Side-chain changes in an antibody Fv designed against Thermoplasma Rpo4

The starting design is an antibody Fv modelled against Rpo4, a subunit of the DNA-directed RNA polymerase of Thermoplasma. Its heavy chain (HC) rests on neighbouring helices and an adjoining loop, and its light chain (LC) lies along a second loop.

Target sequence: MTMEKKYISIPEVIDLLSNRENLTDLEKENLAYAEKFARIDPKAIKKVREDILSIVDMPEKALVKILDLKPETPGELTAILSTYGVMISDENLNALTDYLKKLRF

Starting design: VH: EVQLVQSGAEVKKPGESLKISCKGSGYTSGIGNIGWVRQMPGKGLEWMGIIYFYINDARYSPSFQGQVTISADKSITTAYLQWSSLKASDTAMYYCAREKLGIRGFRIYWGQGTLVTVSS VL: DIVMTQTPLSSPVTLGQPASISCRSSQSLVFTNGDNGLSWLQQRPGQPPRLLIYIASDRFSGVPDRFSGSGAGTDFTLKISRVEAEDVGVYYCMQNLKTPITFGGGTKVEIK

Predicted complex (target, then binder):
């Protein structure tokens, strides 16, 4: 994924900024905020992103919402996906839900 | 271009084990979801199960739960369908199929099929 | 399981004439986004199935425009406007809204 300034998930902010030197004061503040609220291990975020997209295709906005909120029930996940018009079968919904539940942070 | 290439036809006796393969190519983000479909001679199509390749999660149609094992080797982009003990009633054509769901509907790409013949 | 019922079982057709295949599901196939989880597959003799139509009405890449899909909810139709010799085969409807994925029993299109 190309990193554009419109949409980045909380764990991706950590992944991006933790490997950089000479952060500005604003970047340090953003990193501190992200570290406080991240729900998915930033070290795993590239793999988690690939895994989610391998189950069902979705717009970037929907993916970022999932990465930020880490929904752990079919209902929560459906609420996010329906906002962005994503079609998902009940099999894929359950597989994605189960995957998200298993992520540890 | 998505391609699924299956292993060759098999002739087996009842009680023997078998593992057939489905190798994917033509997409860079990995193979995605691979389903297996049985077509008994002269019959329609039956969904057997699916493997979520990237998360190594196999799920089965109730009719096939415990009858077969679906697995994957991500390093060579290959899905497998395996029997521990074949029966004559397992004689069929077996297809792998890649399914992708999302914003613009369902796409399904089919392998060429593997004919499995189980006879005494 | 969602039961998919196709009619007719066999459709002998004169070359160049239309064919129409019906598929009825035991439950609505509408996804939360409003699209229908109904696909049409063609299986020519000796070949694997191939996708013709998805989300009830959208033609897959490379499928001739003589194939069209329509319907919603529980009732769907595949039409072939002018049957050609290469259209001989068995046609299946397929739903992937609910586990397990299920198929119609098939409709054999043949030239009479």
């Amino acid at each position: 994924m190309t990193m554009e300034k419109k949409y980045i998930s909380i764990p991706e902010v950590i992944d991006l900024l933790s490997n950089r030197e000479n952060l500005t004061d604003l970047e340090k503040e953003n990193l501190a905020y992200a570290e406080k609220f991240a729900r998915i291990d930033p070290k795993a975020i590239k793999k988690v992103r690939e895994d989610i997209l391998s189950i069902v295709d979705m717009p970037e906005k929907a993916l970022v919402k999932i990465l930020d909120l880490k929904p752990e029930t079919p209902g929560e996940l459906t609420a996010i996906l329906s906002t962005y018009g994503v079609m998902i079968s009940d099999e894929n919904l359950n597989a994605l839900t189960d995957y998200l539940k298993k992520l540890r942070f | 271009e998505v391609q699924l290439v299956q292993s060759g036809a098999e002739v087996k006796k009842p009680g023997e084990s078998l593992k057939i393969s489905c190798k994917g190519s033509g997409y860079t983000s990995g193979i995605g979801n691979i389903g297996w479909v049985r077509q008994m001679p002269g019959k329609g199509l039956e969904w057997m199960g699916i493997i979520y390749f990237y998360i190594n999660d196999a799920r089965y149609s109730p009719s096939f739960q415990g009858q077969v094992t679906i697995s994957a080797d991500k390093s060579i982009t290959t899905a497998y369908l395996q029997w521990s003990s074949l029966k004559a009633s397992d004689t069929a054509m077996y297809y792998c199929a890649r399914e992708k769901l999302g914003i613009r509907g369902f796409r399904i790409y089919w392998g060429q099929g593997t004919l499995v013949t189980v006879s005494s | 399981d969602i039961v998919m019922t196709q009619t007719p079982l066999s459709s002998p057709v004169t070359l160049g004439q239309p064919a129409s295949i019906s598929c009825r599901s035991s439950q609505s196939l509408v996804f939360t986004n409003g699209d229908n989880g109904l696909s049409w597959l063609q299986q020519r003799p000796g070949q694997p199935p191939r996708l013709l139509i998805y989300i009830a009405s959208d033609r897959f890449s490379g499928v001739p425009d003589r194939f069209s899909g329509s319907g919603a909810g529980t009732d769907f139709t595949l039409k072939i406007s002018r049957v050609e010799a290469e259209d001989v085969g068995v046609y299946y409807c397929m739903q992937n809204l609910k586990t397990p994925i299920t198929f119609g029993g098939g409709t054999k299109v043949e030239i009479k």

Numbering is sequential along each chain and follows no antibody scheme. Binder residues are marked HC or LC. CDR-H2 faces the helical surface around target I55, A95 and D98, CDR-H3 runs beside target D57 to P59, and the LC loops cover target G85 to E91. All structures and outcomes here are computed, with each verdict resting on a predicted complex and none on a measurement.

1. With HC G102I in place, the binder is predicted to bind the target less well than the starting design, which is retained. The glycine, in CDR-H3, only grazes target V56, D57 and M87. The isoleucine variant cannot be placed reliably, so its contacts are unknown. A branched side chain may crowd this spot or restrict a backbone shape that glycine allows.

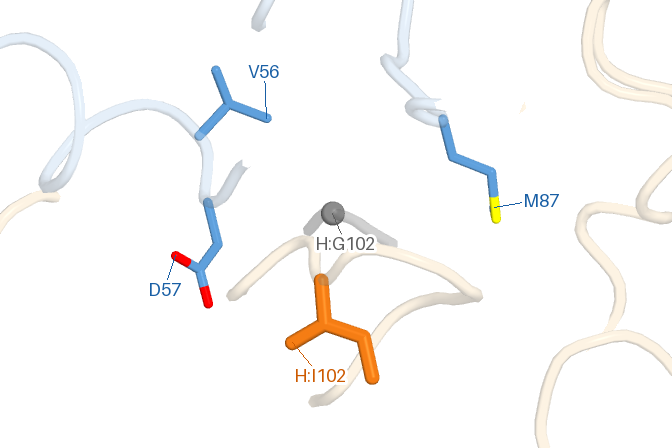
HC G102I beside target V56, D57 and M87, with the old side chain in gray, the new one in orange and target residues in blue. Only one of the repeated predictions is pictured each time, with dashes for its possible hydrogen bonds; only those that persist from model to model count as bonds in the text.

2. HC I55Y seems to diminish predicted affinity greatly, and the starting design stays. This CDR-H2 isoleucine lies against target D51, I55 and Y99, a partly hydrophobic patch on the helices. With tyrosine, no dependable binding arrangement emerges. The ring may be too large for the space that the aliphatic side chain fills.

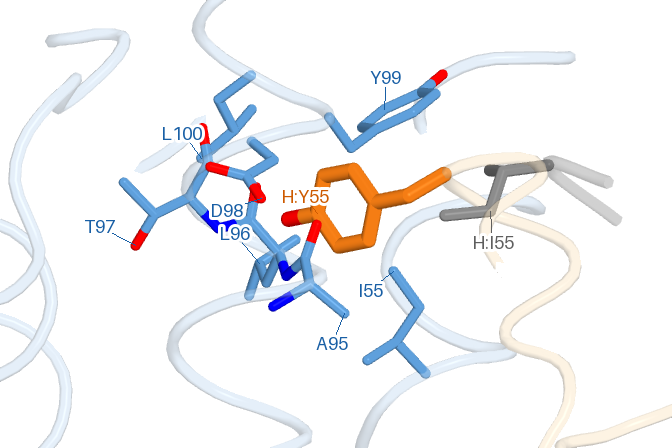
HC I55Y laid onto the earlier design's pose, with target I55 and A95 to L100.

3. The HC Y52K variant is expected to lose much of its affinity for the target and is set aside. The tyrosine, also in CDR-H2, rests on target I55, N92 and A95 and hydrogen bonds to N92. The lysine variant has no well-defined position on the target. A flexible, charged chain is presumably a poor substitute for a ring that combines broad packing with a polar tip.

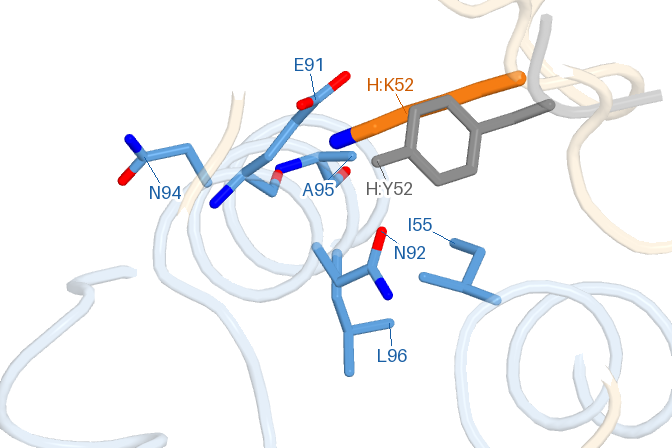
HC Y52K superposed on the earlier pose, near target I55, E91, N92 and A95.

4. Judged against the starting design, LC T99E confers sharply diminished predicted binding and is dropped. The CDR-L3 threonine hydrogen bonds to target D90 and E91, and its backbone also bonds to D90. The variant's complex is too uncertain to interpret, but placing a carboxylate beside these acidic residues would be expected to cause repulsion.

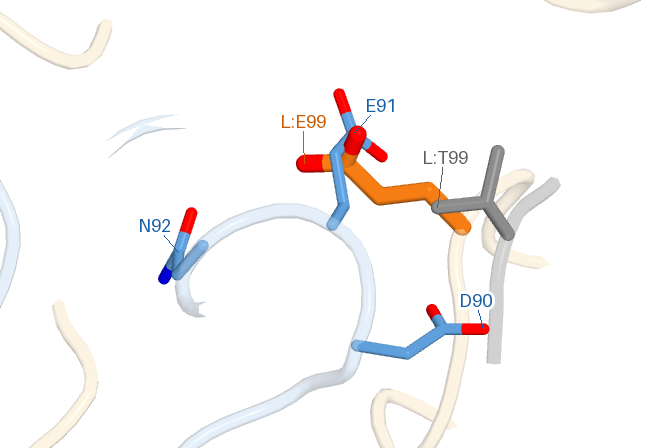
LC T99E laid onto the earlier pose, with target D90, E91 and N92.

5. HC I103H probably leaves the binder holding the target more tightly, as modelled, and this variant becomes the best design so far. The CDR-H3 isoleucine contacts target M58 and P59. Histidine keeps those contacts, extends to target D57 and V86, and forms a main-chain hydrogen bond with the D57 backbone, while HC K100 loses its packing against D57. Closer pairing of the two loops may account for the gain.

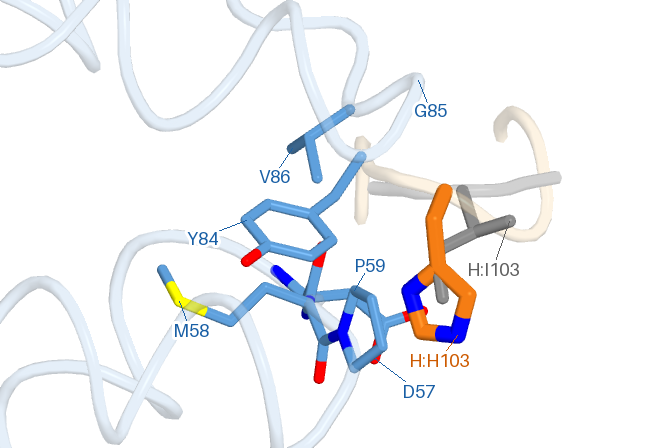
HC I103H among target D57 to P59 and Y84 to V86.

6. With HC R59A in place, modelled binding is far weaker than for the best design so far, and the change is discarded. The CDR-H2 arginine lies across target E91 and A95 and forms a salt bridge with target D98. Alanine has neither the reach nor the charge to do this, a likely cause of the loss, although the variant yields no trustworthy complex to inspect.

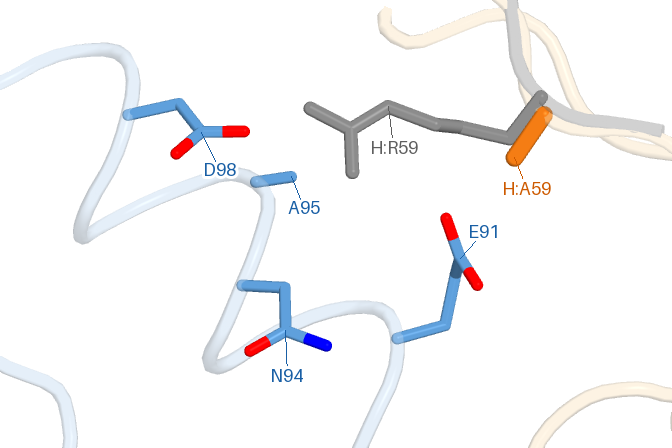
HC R59A superposed on the earlier pose, with target E91, N94, A95 and D98.

7. HC Y52E appears to reduce computed affinity severely and is not kept. In the best design so far, the tyrosine contacts target I55, E91, N92 and A95, with hydrogen bonds to the N92 side chain and the backbone of E91 and N92. The glutamate variant cannot be positioned with confidence. Since lysine also fares badly here, loss of the aromatic side chain is a better explanation than the sign of the charge.

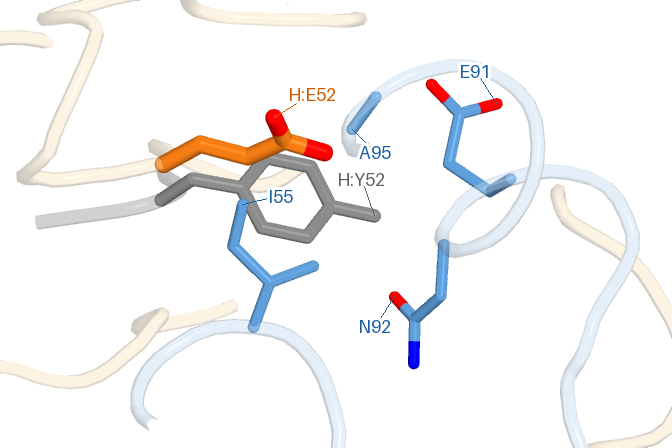
HC Y52E laid onto the earlier pose, with target I55, E91, N92 and A95.

8. The HC G105M variant is predicted to keep about the affinity of the best design so far, which it does not replace. Glycine and methionine alike only brush target M87 from this CDR-H3 position. Nearby, HC K100 regains contact with target D57, while HC H103 loses packing against target D57, M58 and V86. The added hydrophobic bulk apparently finds little to cover.

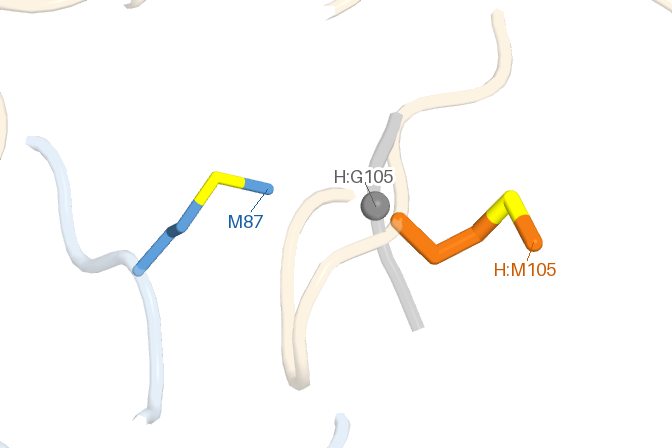
HC G105M next to target M87.

9. Compared with the best design so far, HC G105Q confers essentially no change in predicted binding, so glycine stays. Glutamine also makes only glancing contact with target M87, and the contacts of HC K100 and HC H103 shift just as they do with methionine. The position seems to tolerate a long side chain, polar or not, because it lies at the edge of the interface.

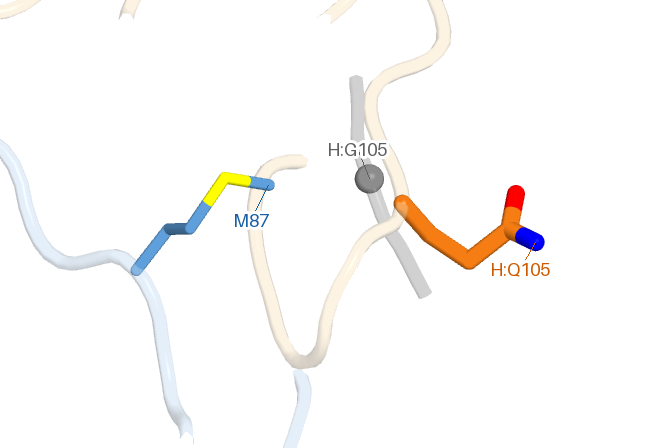
HC G105Q next to target M87.

10. HC Y54V is likely to leave the binder more tightly bound in the prediction, and it is carried forward alongside HC I103H. Just before the change, this CDR-H2 tyrosine contacts only target S54. Valine instead settles against target D51, I55 and Y99. Its neighbour HC I55 gives up target D51 and I55 and gains A95, and HC S29 meets target L53. The smaller side chain may let the loop seat better on the helices, outweighing a lost hydrogen bond from HC N33 to the target I55 backbone and a new like-charge approach between HC D57 and target D98.

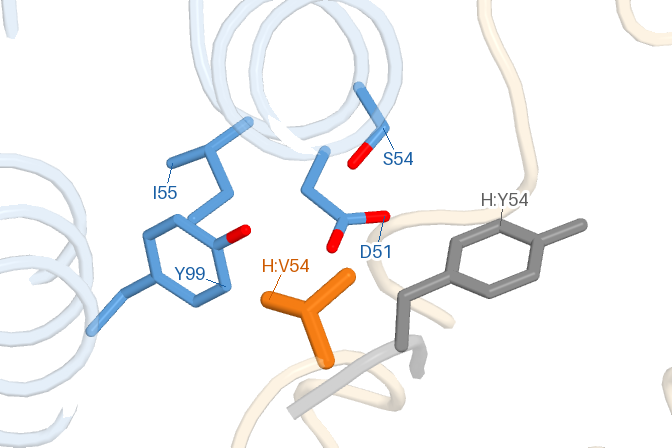
HC Y54V with the old binder laid onto the new pose, showing target D51, S54, I55 and Y99.

11. With LC D35M in place, the binder is modelled as binding the target less well, and aspartate is retained. Either side chain at this CDR-L1 position lies against target M87, so the more hydrophobic one gains no new partner. Elsewhere, HC S29 parts from target L53 and HC R104 from target D57. The local contacts do not explain the decline.

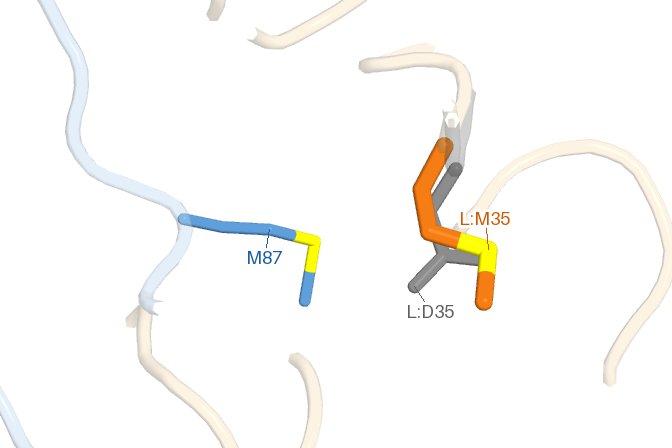
LC D35M beside target M87.

12. HC R59Q seems to lower predicted affinity and is left out. At this stage the arginine forms salt bridges with target E91 and D98. Glutamine still touches E91 and hydrogen bonds to its backbone, but the charge pairing is gone. Among other shifts, HC E99 comes close to the like-charged target E91, and HC R98 loses a hydrogen bond to the target S54 backbone. Together with the alanine variant, this suggests that the acidic helix favors a positive partner here.

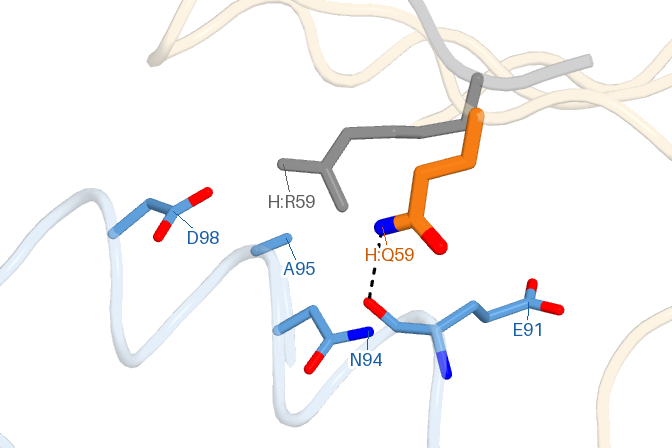
HC R59Q facing target E91, N94, A95 and D98.

13. The LC K98R variant is expected to roughly match the affinity of the best design so far, and lysine is kept. The CDR-L3 lysine lies against target D90, which arginine scarcely reaches. HC R59 loses its salt bridge to target E91, LC T99 its packing on the same residue, and HC R104 its contact with target D57. These contacts appear dispensable, at least when the positive charge near D90 is preserved.

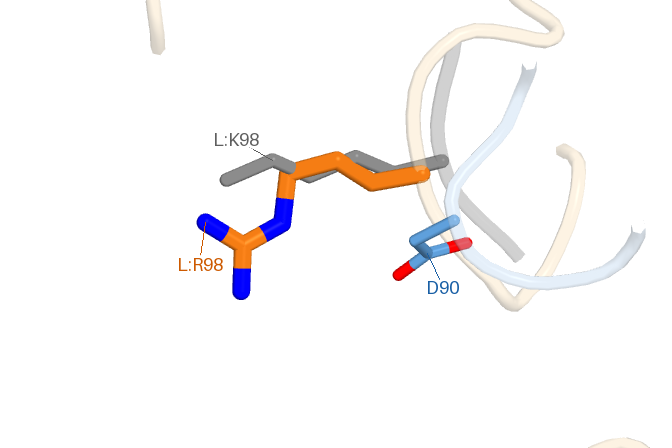
LC K98R beside target D90.

14. Judged against the best design so far, HC I55P confers much weaker modelled binding and is rejected. The isoleucine now sits on target A95, D98 and Y99, whereas proline makes no consistent contact with the target. HC V54 also loses its hold on target I55, and a new salt bridge from HC R107 to target D57 does not compensate. Proline may distort CDR-H2 as well as shorten its reach. Taken with the tyrosine variant, this points to a need for isoleucine's size and shape.

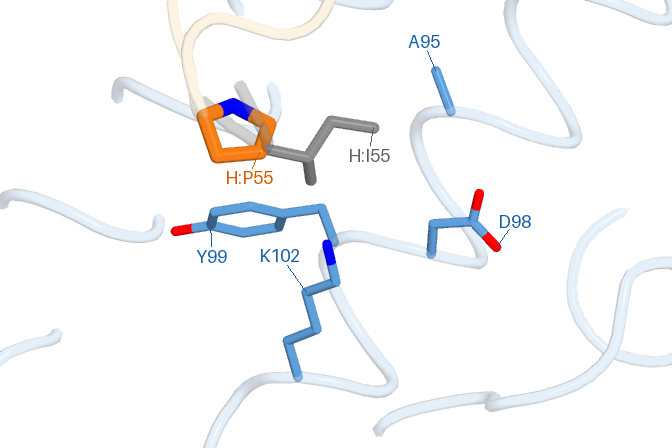
HC I55P with target A95, D98, Y99 and K102.

15. LC T99S probably tightens binding, according to the prediction, and it joins HC I103H + HC Y54V in the best design so far. Serine keeps threonine's backbone hydrogen bond to target D90 and its packing against target E91. It also makes a hydrogen bond to E91, which threonine has in the starting design but lacks by this stage, while HC R59 loses its salt bridge to E91. A small, neutral hydroxyl seems to suit this acidic spot, and dropping the methyl group may help it orient.

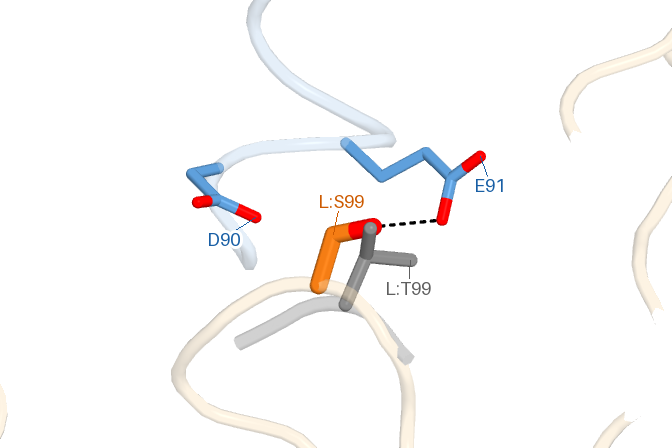
LC T99S beside target D90 and E91.

16. With LC F31M in place, the binder is predicted to bind the target far less well, so phenylalanine remains. The CDR-L1 ring covers target M87 and I88, but methionine reaches only M87. HC I55 also loses contact with target D98, HC H103 its packing on target D57, and HC K100 its hydrogen bond to the target L53 backbone, although HC Y52 and HC R59 gain some packing. The rigid ring may help steady the whole Fv on the target.

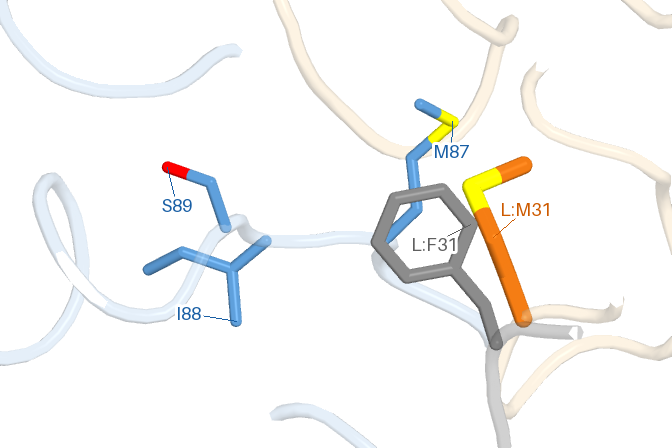
LC F31M with target M87, I88 and S89.

17. HC H103Y seems to leave predicted affinity about intact, and histidine is retained. Tyrosine preserves the main-chain hydrogen bond with target D57 and the contacts with target M58, P59 and V86. It lacks histidine's packing on D57 and hydrogen bond to the M58 backbone, at no evident cost. The shared backbone pairing, absent with isoleucine, may matter more than which ring is present.

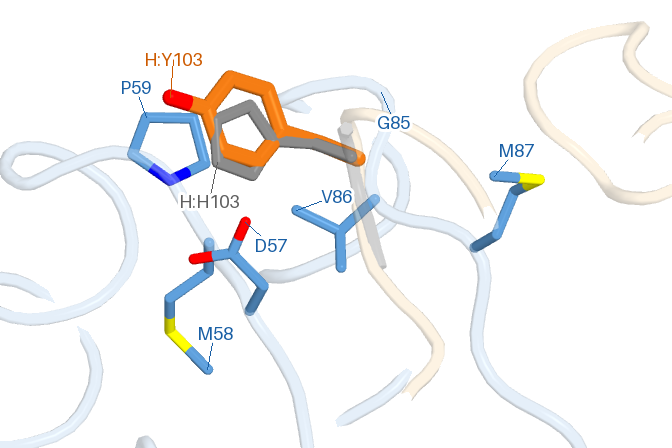
HC H103Y among target D57 to P59 and G85 to M87.

The best design overall is HC Y54V + HC I103H + LC T99S. It is predicted to bind far better than the starting design, with moderate confidence in the modelled interface.

Final design: VH: EVQLVQSGAEVKKPGESLKISCKGSGYTSGIGNIGWVRQMPGKGLEWMGIIYFVINDARYSPSFQGQVTISADKSITTAYLQWSSLKASDTAMYYCAREKLGHRGFRIYWGQGTLVTVSS VL: DIVMTQTPLSSPVTLGQPASISCRSSQSLVFTNGDNGLSWLQQRPGQPPRLLIYIASDRFSGVPDRFSGSGAGTDFTLKISRVEAEDVGVYYCMQNLKSPITFGGGTKVEIK

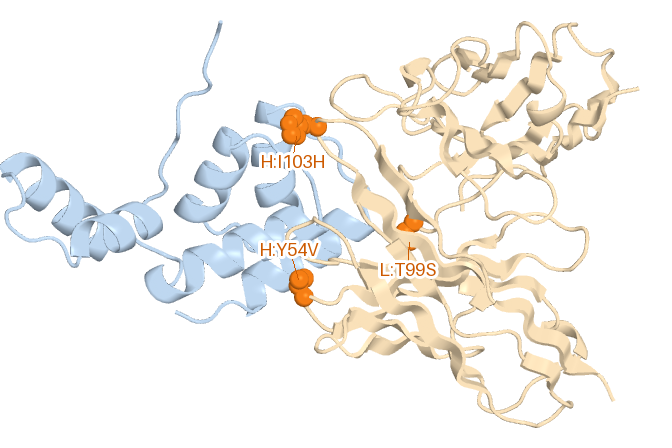
The whole final complex, with the target in pale blue, the binder in pale orange and the side chains of HC Y54V + HC I103H + LC T99S as orange spheres.

On the target's helices, the predictions favor a closely fitted CDR-H2. That means tyrosine at HC 52 to cover target E91, N92 and A95, a compact valine at HC 54 against target I55 and Y99, and isoleucine at HC 55 beside it. A long, positive arginine at HC 59 pairs with target D98.

Along the target's loops, they favor histidine or tyrosine at HC 103, with the backbone paired to target D57, and phenylalanine at LC 31 over target M87 and I88. A small hydroxyl side chain at LC 99, preferably serine, suits target D90 and E91. HC 105 and LC 98 accept the changes tried, without predicted benefit.

The predictions argue against a charged residue at HC 52, tyrosine or proline at HC 55, removal of the charge at HC 59, and an acid at LC 99. They also disfavor replacing glycine with isoleucine at HC 102, and methionine at LC 31 or LC 35. As modelled, this target prefers well-fitted side chains and suitable partners for its acidic residues over added hydrophobic bulk.